Antibody Fv variants against a KaiB domain-containing protein

The target is a KaiB domain-containing protein: MNDTTSEDPVPETDPDRDPNHYHLRLYVAGQTTKSLAAMTNLKRFCEEHLAGRYDIEVVDLMKNPQLAAGDQILAIPTLVRRLPSPLKRIIGDLSNTEKVLVGLDIRPRADQP

The starting Fv, with heavy (HC) and light (LC) chains each numbered sequentially: VH: QVQLQESGPGLVKPSETLSLTCTVSGFSISGFDWHWVRQAPGKGLEWLGVIDYDGITNYNTPFTSRLTISVDTSKNQFSLKLSSVTAADTAVYYCARAAPVRNMHWGQGTLVTVSS VL: EIVLTQSPDFQSVTPKEKVTITCRASQSVGFMLHWYQQKPDQSPKLLIKHTDVLESGIPSRFSGSGSGTDFTLTINSLEAEDAATYYCQQALYKPLTFGQGTKLEIK

The predicted pose of the binder on its target:
Amino acid sequence: MNDTTSEDPVPETDPDRDPNHYHLRLYVAGQTTKSLAAMTNLKRFCEEHLAGRYDIEVVDLMKNPQLAAGDQILAIPTLVRRLPSPLKRIIGDLSNTEKVLVGLDIRPRADQP
Amino acid sequence: QVQLQESGPGLVKPSETLSLTCTVSGFSISGFDWHWVRQAPGKGLEWLGVIDYDGITNYNTPFTSRLTISVDTSKNQFSLKLSSVTAADTAVYYCARAAPVRNMHWGQGTLVTVSS
Amino acid sequence: EIVLTQSPDFQSVTPKEKVTITCRASQSVGFMLHWYQQKPDQSPKLLIKHTDVLESGIPSRFSGSGSGTDFTLTINSLEAEDAATYYCQQALYKPLTFGQGTKLEIK
């Protein structure tokens, strides 16, 4: 009789919890050549491998360095896969597609070993 | 289903503090970024600020001295306080979720009028 | 902060015609620009994310293009229900900022 607060409980389903949908955050520091390359490479990678199943957030730490604390960012640029869990990180300009696929554990839509 | 509902007084006197709460239904407030945006009558959208999933806040420059955004996880709510209001703060106030990245899912909005 | 300037502020348009709305950023936002539609007394609704990615459930007559500082929202063959105010929004830097809006009306 605890915890369920309603006679008509709302389901926990949330489109943002789709295990085939990837939520990515790219940390950059200003408009440097390396940061711009990482942004460009990320968008291209997502359109080629994750079309229709990704969202990208870019966090520029130049003006708001405190925003790095939550994901424990140690180097720039860093790509973080926040969802699906668990969290994965890749450092660098993301120019090597194979390293990005492996580092983010990207799976085919009809996955499962 | 996921819902965000703004609540608070519709009328606030000049120089007082505007206080709004956004109640989140259908999922836990933890793990997301929470935004406040406002829109003065007949005007455009103005971003006020965010509290991120780690509790770190970032406020739009004109509001840094007057704005507080906070989260109460026990009530599944987040809130806005805007001090020293004037008629210029009359607007529809929206709460929004950027889940877990910046795609905003918006509440319905609540009009707050600042008037004697 | 990044200022977004939309053009035009207002446009009266004949149904079935192509509509183009532009958004210019005061400095580069890369691809981190989104477009919203807002009808009277409603919350804004996301149309286009990441410059050119159509949000699920949005009709294919909407499209986006651009990069850096210059962006375009296109409505190919306007429908009556597209009468609304349209906003661009940049999401690279905080504070997040919106364009001033473009109001579309049907002739």

Nothing here is measured; all structures and outcomes are computed predictions.

Candidate 1 makes HC G31Q, T57Q and N103Y in the starting design, the template until a candidate outranks it. The predicted outcome for target engagement is a loss. HC N103 hydrogen-bonds to target D55, while HC G31 and T57 make little or no contact. Losing that bond may matter, but the variant cannot be placed reliably and the changes are not separated.

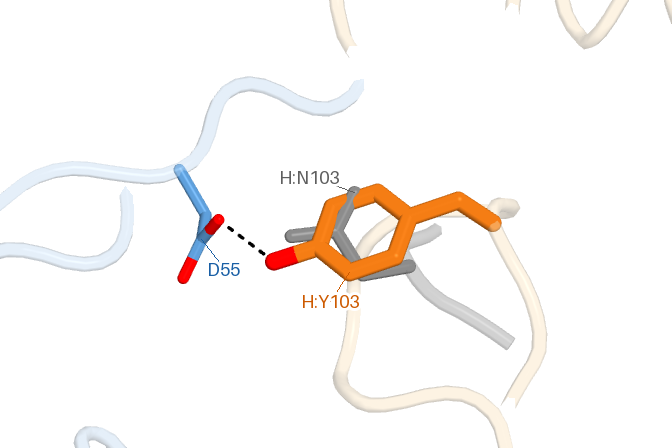
HC N103Y beside target D55, with the old side chain gray, the new one orange and the target residue blue. Each close-up shows one of several predicted models, with close polar atoms joined by dashes; the discussion ignores those that don't recur across predictions.

After LC M32Y, candidate 2 is predicted to bind much more loosely. The methionine lies against target strand residues I56, E57 and V58. The tyrosine's contacts are uncertain, but a rigid ring probably fits poorly where a flexible chain sat.

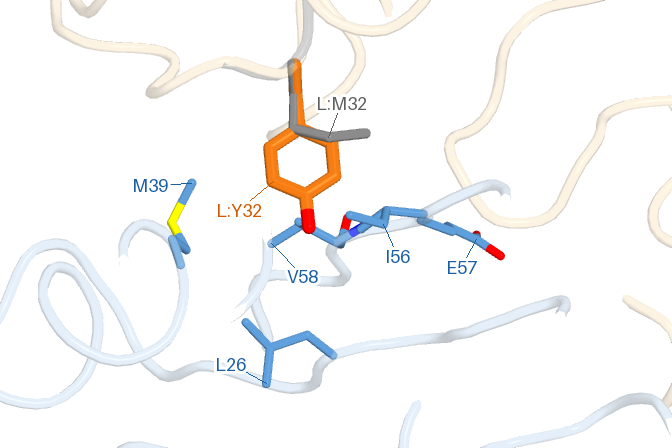
LC M32Y overlaid on the template's pose, near target I56, E57 and V58.

For candidate 3, HC G31Q with V101R, the predicted outcome is a large loss of affinity. HC V101, in CDR-H3, rests against target D55. Arginine might seem a natural partner for that acid, but no dependable complex emerges, perhaps because it is too long.

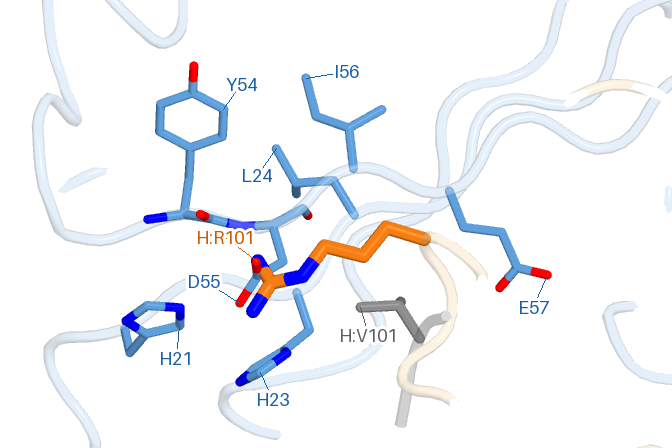
HC V101R overlaid on the template's pose, near target H23 and D55.

If HC Y53A and P100D were made, as in candidate 4, binding would be expected to suffer. HC Y53 hydrogen-bonds to target D71 and leans on target R82, while HC P100 meets target H23. The new arrangement is unresolved, but alanine cannot make that bond, and aspartate lacks proline's loop-stiffening ring.

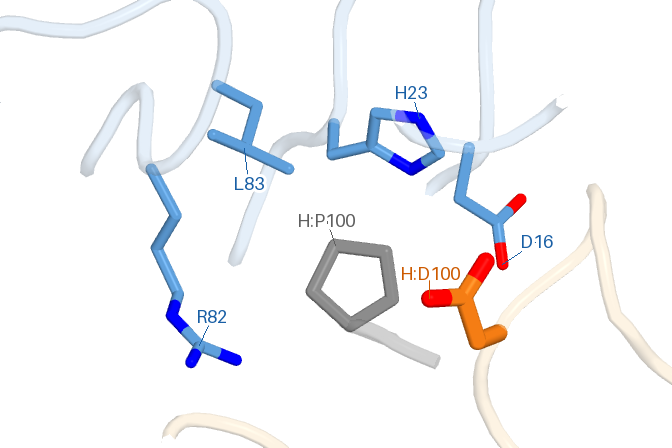
HC P100D overlaid on the template's pose, near target D16, H23 and R82.

The call for candidate 5, HC D33E, is that predicted binding is sharply down. This CDR-H1 aspartate forms a salt bridge with target R25 while sitting near target E57. Glutamate keeps the charge, so its extra length may spoil the bridge or increase repulsion, though the model is too uncertain to tell.

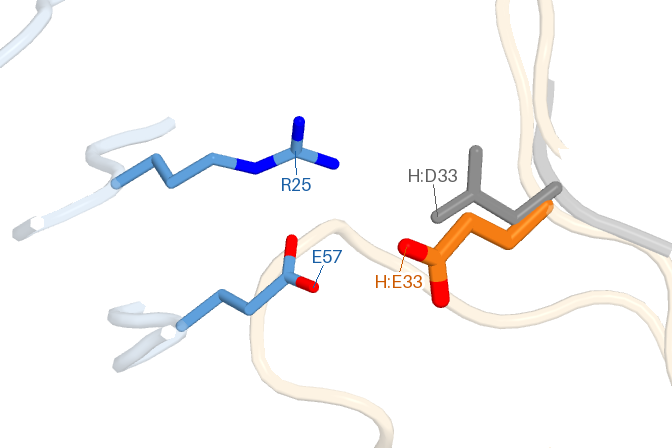
HC D33E overlaid on the template's pose, with target R25 and E57.

Candidate 6 combines HC N58Q, HC P100M and LC K49N, and the computed outcome for engagement is a large loss. It removes the framework lysine that pairs with target D55 and the proline against target H23; HC N58 only grazes the target. Without a trustworthy structure, the cause stays open.

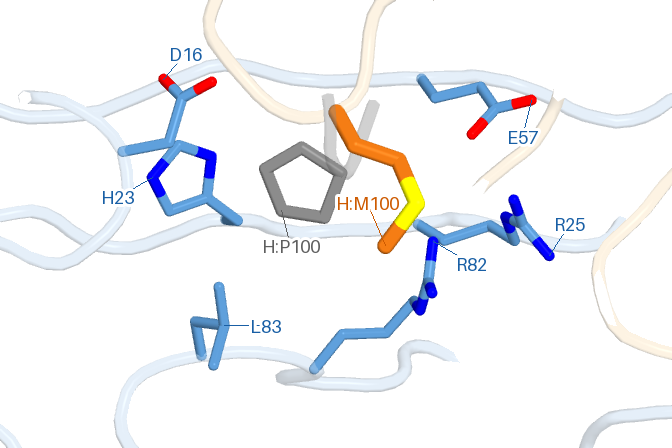
HC P100M overlaid on the template's pose, near target H23, R25 and R82.

After HC P100Y and V101K, candidate 7 is expected to bind more loosely. Two compact CDR-H3 residues, against target H23 and D55 respectively, become larger ones whose placement is unclear. The loop may have little room to spare.

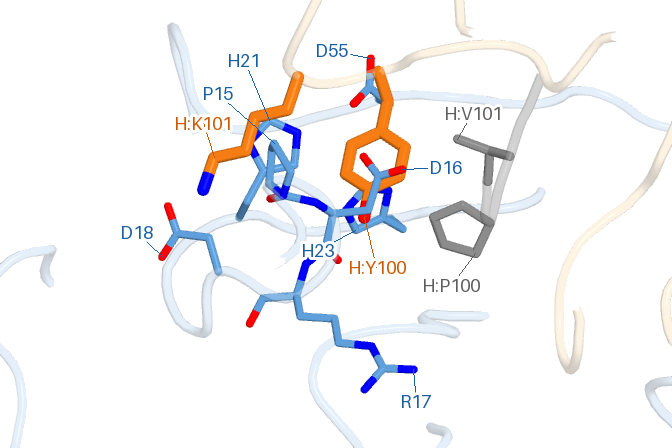
HC P100Y and V101K overlaid on the template's pose, near target H23 and D55.

For candidate 8, LC M32L, H50L and K94N, the prediction is a large loss of affinity. LC H50 contacts target K43, Y54, D55 and I56 and hydrogen-bonds to the I56 backbone, which a leucine side chain cannot do. LC M32 covers the same strand, while LC K94 is peripheral. The missing bond is a plausible cause, although no reliable model shows it.

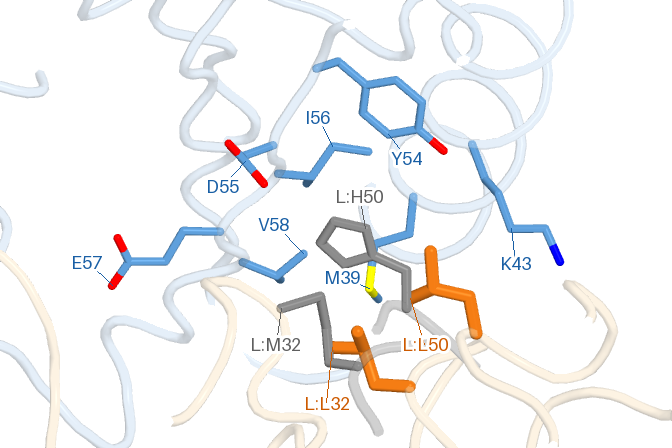
LC H50L and M32L beside target K43 and Y54 through V58.

With LC L92D, candidate 9, binding would be expected to be badly compromised. This CDR-L3 leucine nestles against target M39 and V58. The aspartate's position is uncertain, but burying a charge on that nonpolar patch is probably costly.

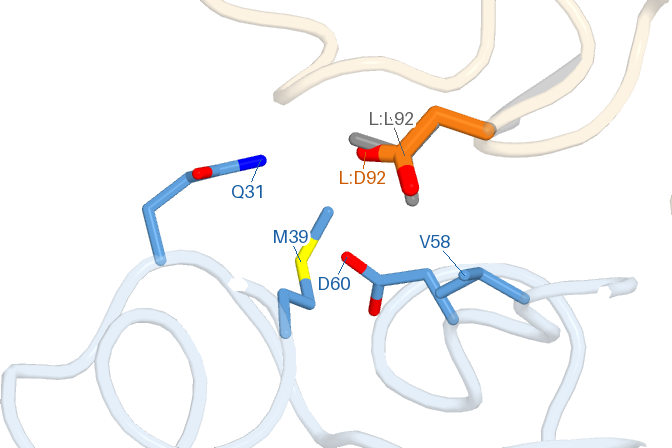
LC L92D overlaid on the template's pose, near target M39, V58 and D60.

The call for candidate 10, LC M32N, is that modelled binding is down. No convincing complex results, and short, polar asparagine probably cannot cover target I56 through V58 as methionine does. Taken with the tyrosine result, this suggests that both shape and nonpolar character matter.

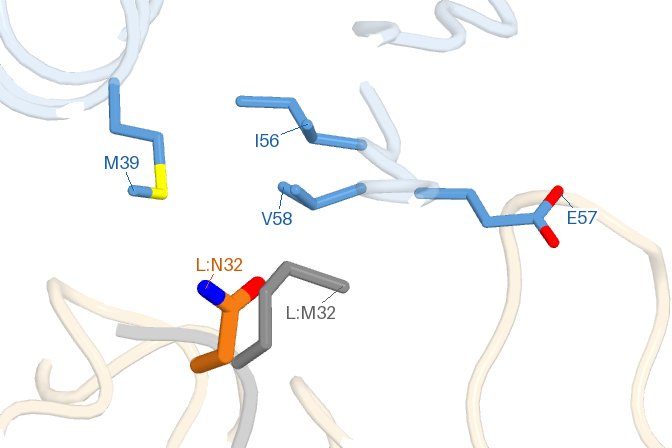
LC M32N beside target M39, I56, E57 and V58.

Candidate 11 carries HC N58Y, HC P100L and LC Y93E, and the predicted outcome for engagement is a large loss. It replaces the proline against target H23 and the LC tyrosine that hydrogen-bonds to target Q31 and D60. The new contacts cannot be assigned, and no single change can be blamed.

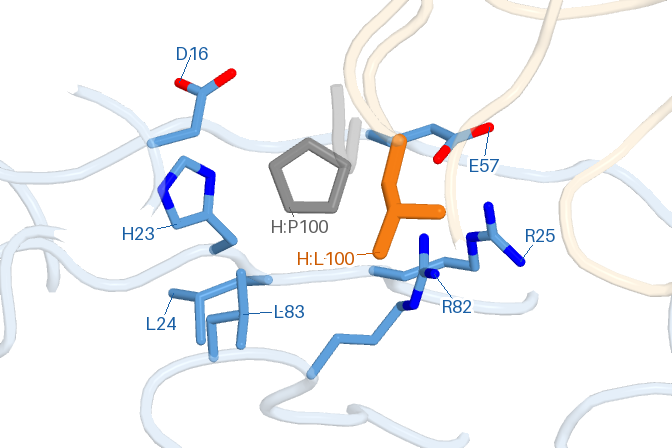
HC P100L overlaid on the template's pose, near target H23, R25 and R82.

After HC G26D and F32M, candidate 12 is predicted to bind far more loosely. The original CDR-H1 residues only brush target E12 and D14, respectively, and the variant has no well-defined placement. The contacts do not explain this result.

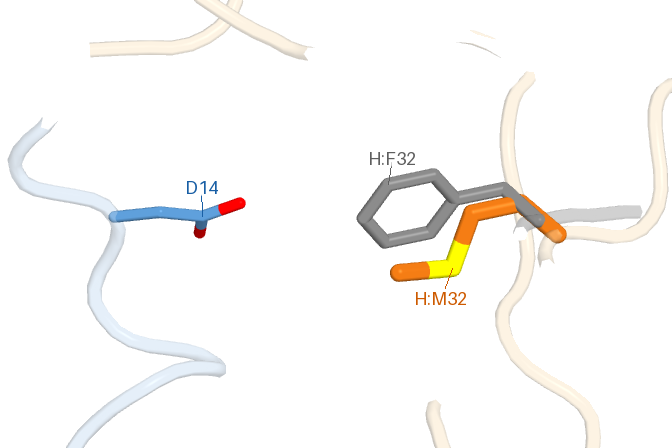
HC F32M overlaid on the template's pose, near target D14.

For candidate 13, HC N58V, the predicted outcome is a large gain of affinity. The CDR-H2 asparagine only skims target N64 and Q66, whereas valine sits against target L67, on a helix. HC I56 now reaches that leucine too, suggesting a small hydrophobic cluster. Elsewhere, the HC G26 backbone gains a hydrogen bond to target R17, and HC F32 meets target L83. This candidate becomes the template.

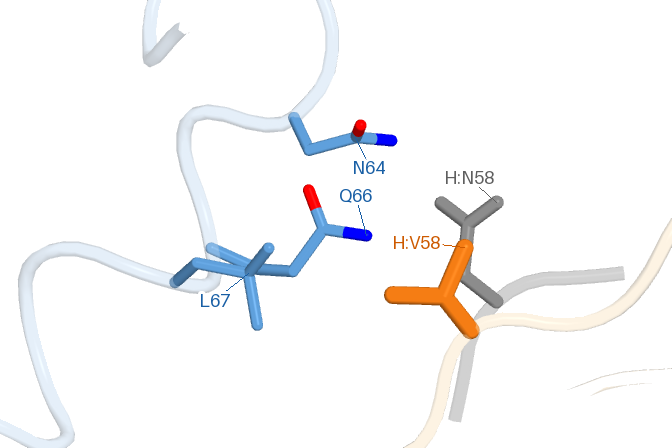
HC N58V beside target N64, Q66 and L67.

If HC Y53R and LC K94E were added, as in candidate 14, predicted binding would be severely compromised. In the template, HC Y53 lies against target R25 and R82 and hydrogen-bonds to target D71, while LC K94 forms a salt bridge with target E57. The variant's geometry is unreliable, but both changes could bring like charges together.

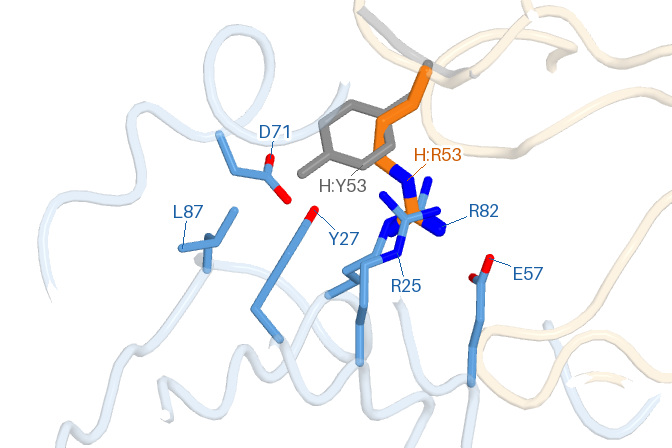
HC Y53R overlaid on the template's pose, near target R25, D71 and R82.

The call for candidate 15, HC G26W, HC D54Q and LC Y93E, is that predicted binding is up. HC Q54 removes a negative charge beside target D71 and hydrogen-bonds to the backbone of target L67 and G70. HC W26 only grazes target P11, and the backbone bond to target R17 passes from HC 26 to HC S30. LC E93 keeps contact with target K63, but loses the bond to target Q31 and sits near the like-charged target D60. Relief of repulsion at HC 54 is a plausible but untested explanation. All three changes enter the template.

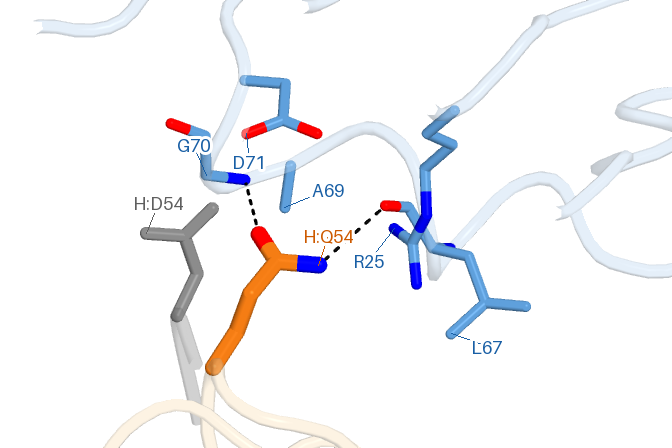
HC D54Q beside target L67, G70 and D71.

Candidate 16 makes HC F32H and Q54H, and the computed outcome for engagement is an improvement. HC F32 rests on target D16 and R17, whereas histidine contacts D16 and hydrogen-bonds to it. HC H54 keeps the bond to the target G70 backbone and trades the one to target L67 for one to target D71. Polar rings seem to suit these acidic sites, even though salt bridges from HC D33 to target R82 and from HC D52 to target R25 disappear. Both changes enter the template, their separate contributions unknown.

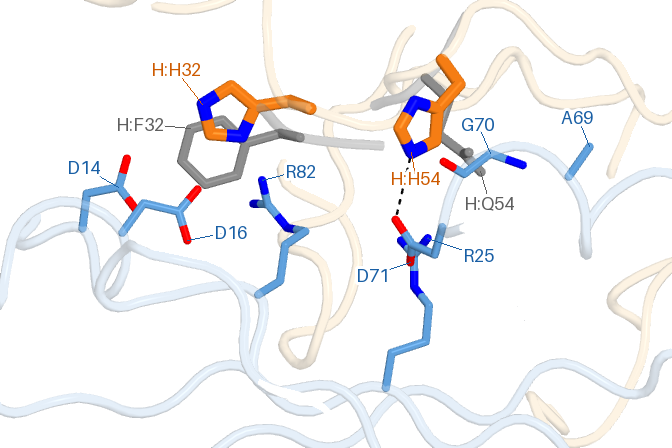
HC Q54H and F32H with target D16, G70 and D71.

After HC V58Y, HC A99N and LC L92T, candidate 17 is predicted to bind much more loosely. HC Y58 still touches target N64, but neither it nor HC I56 holds target L67. LC T92 scarcely reaches target M39 and V58, which leucine covered, and HC 99 makes no stable contact either way. Weaker packing at both nonpolar patches probably contributes, and the template stays as it is.

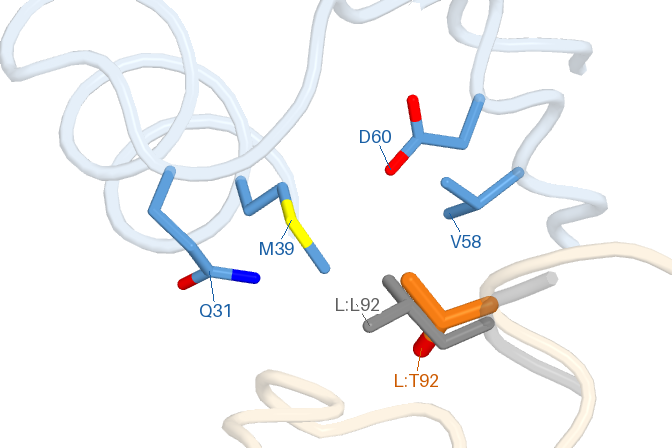
LC L92T beside target M39, V58 and D60.

The best design overall is candidate 16, predicted to bind far better than the start. It carries HC G26W, F32H, D54H and N58V, plus LC Y93E: VH: QVQLQESGPGLVKPSETLSLTCTVSWFSISGHDWHWVRQAPGKGLEWLGVIDYHGITVYNTPFTSRLTISVDTSKNQFSLKLSSVTAADTAVYYCARAAPVRNMHWGQGTLVTVSS VL: EIVLTQSPDFQSVTPKEKVTITCRASQSVGFMLHWYQQKPDQSPKLLIKHTDVLESGIPSRFSGSGSGTDFTLTINSLEAEDAATYYCQQALEKPLTFGQGTKLEIK

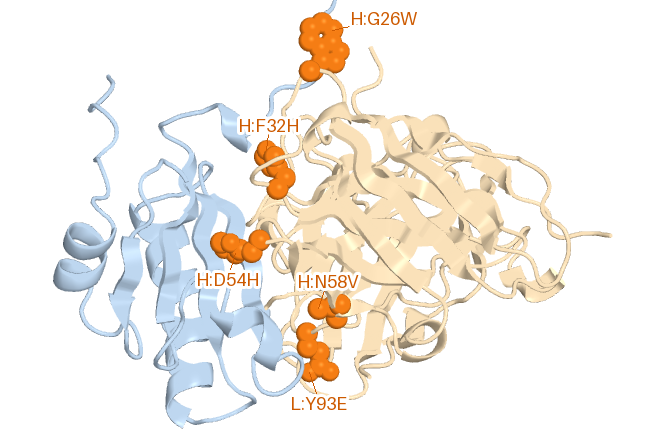
The whole final complex, with the target pale blue, the binder pale orange and side chains that differ from the start as orange spheres.

The predictions favor well-fitted nonpolar side chains on two parts of this target. Target L67 takes HC I56 and V58, and that valine is the only change shown to help on its own. Target M39, I56 and V58 take LC F31, M32 and L92. Tyrosine or asparagine at LC 32 and aspartate at LC 92 each lower predicted affinity.

Around these patches, the models favor matched charges: HC D33 with target R25, HC R97 with target D14, HC R102 with target E12, LC K49 with target D55, LC D52 with target K43, and LC K94 with target E57. They also favor rings that can hydrogen-bond: HC H32 at target D16, HC Y53 and H54 at target D71, and LC H50 at the target I56 backbone. They argue against lengthening HC D33. Less firmly, since the evidence comes from combined changes, they argue against replacing HC P100, putting long basic residues at HC 101, or placing arginine at HC 53 or an acid at HC 54 or LC 94.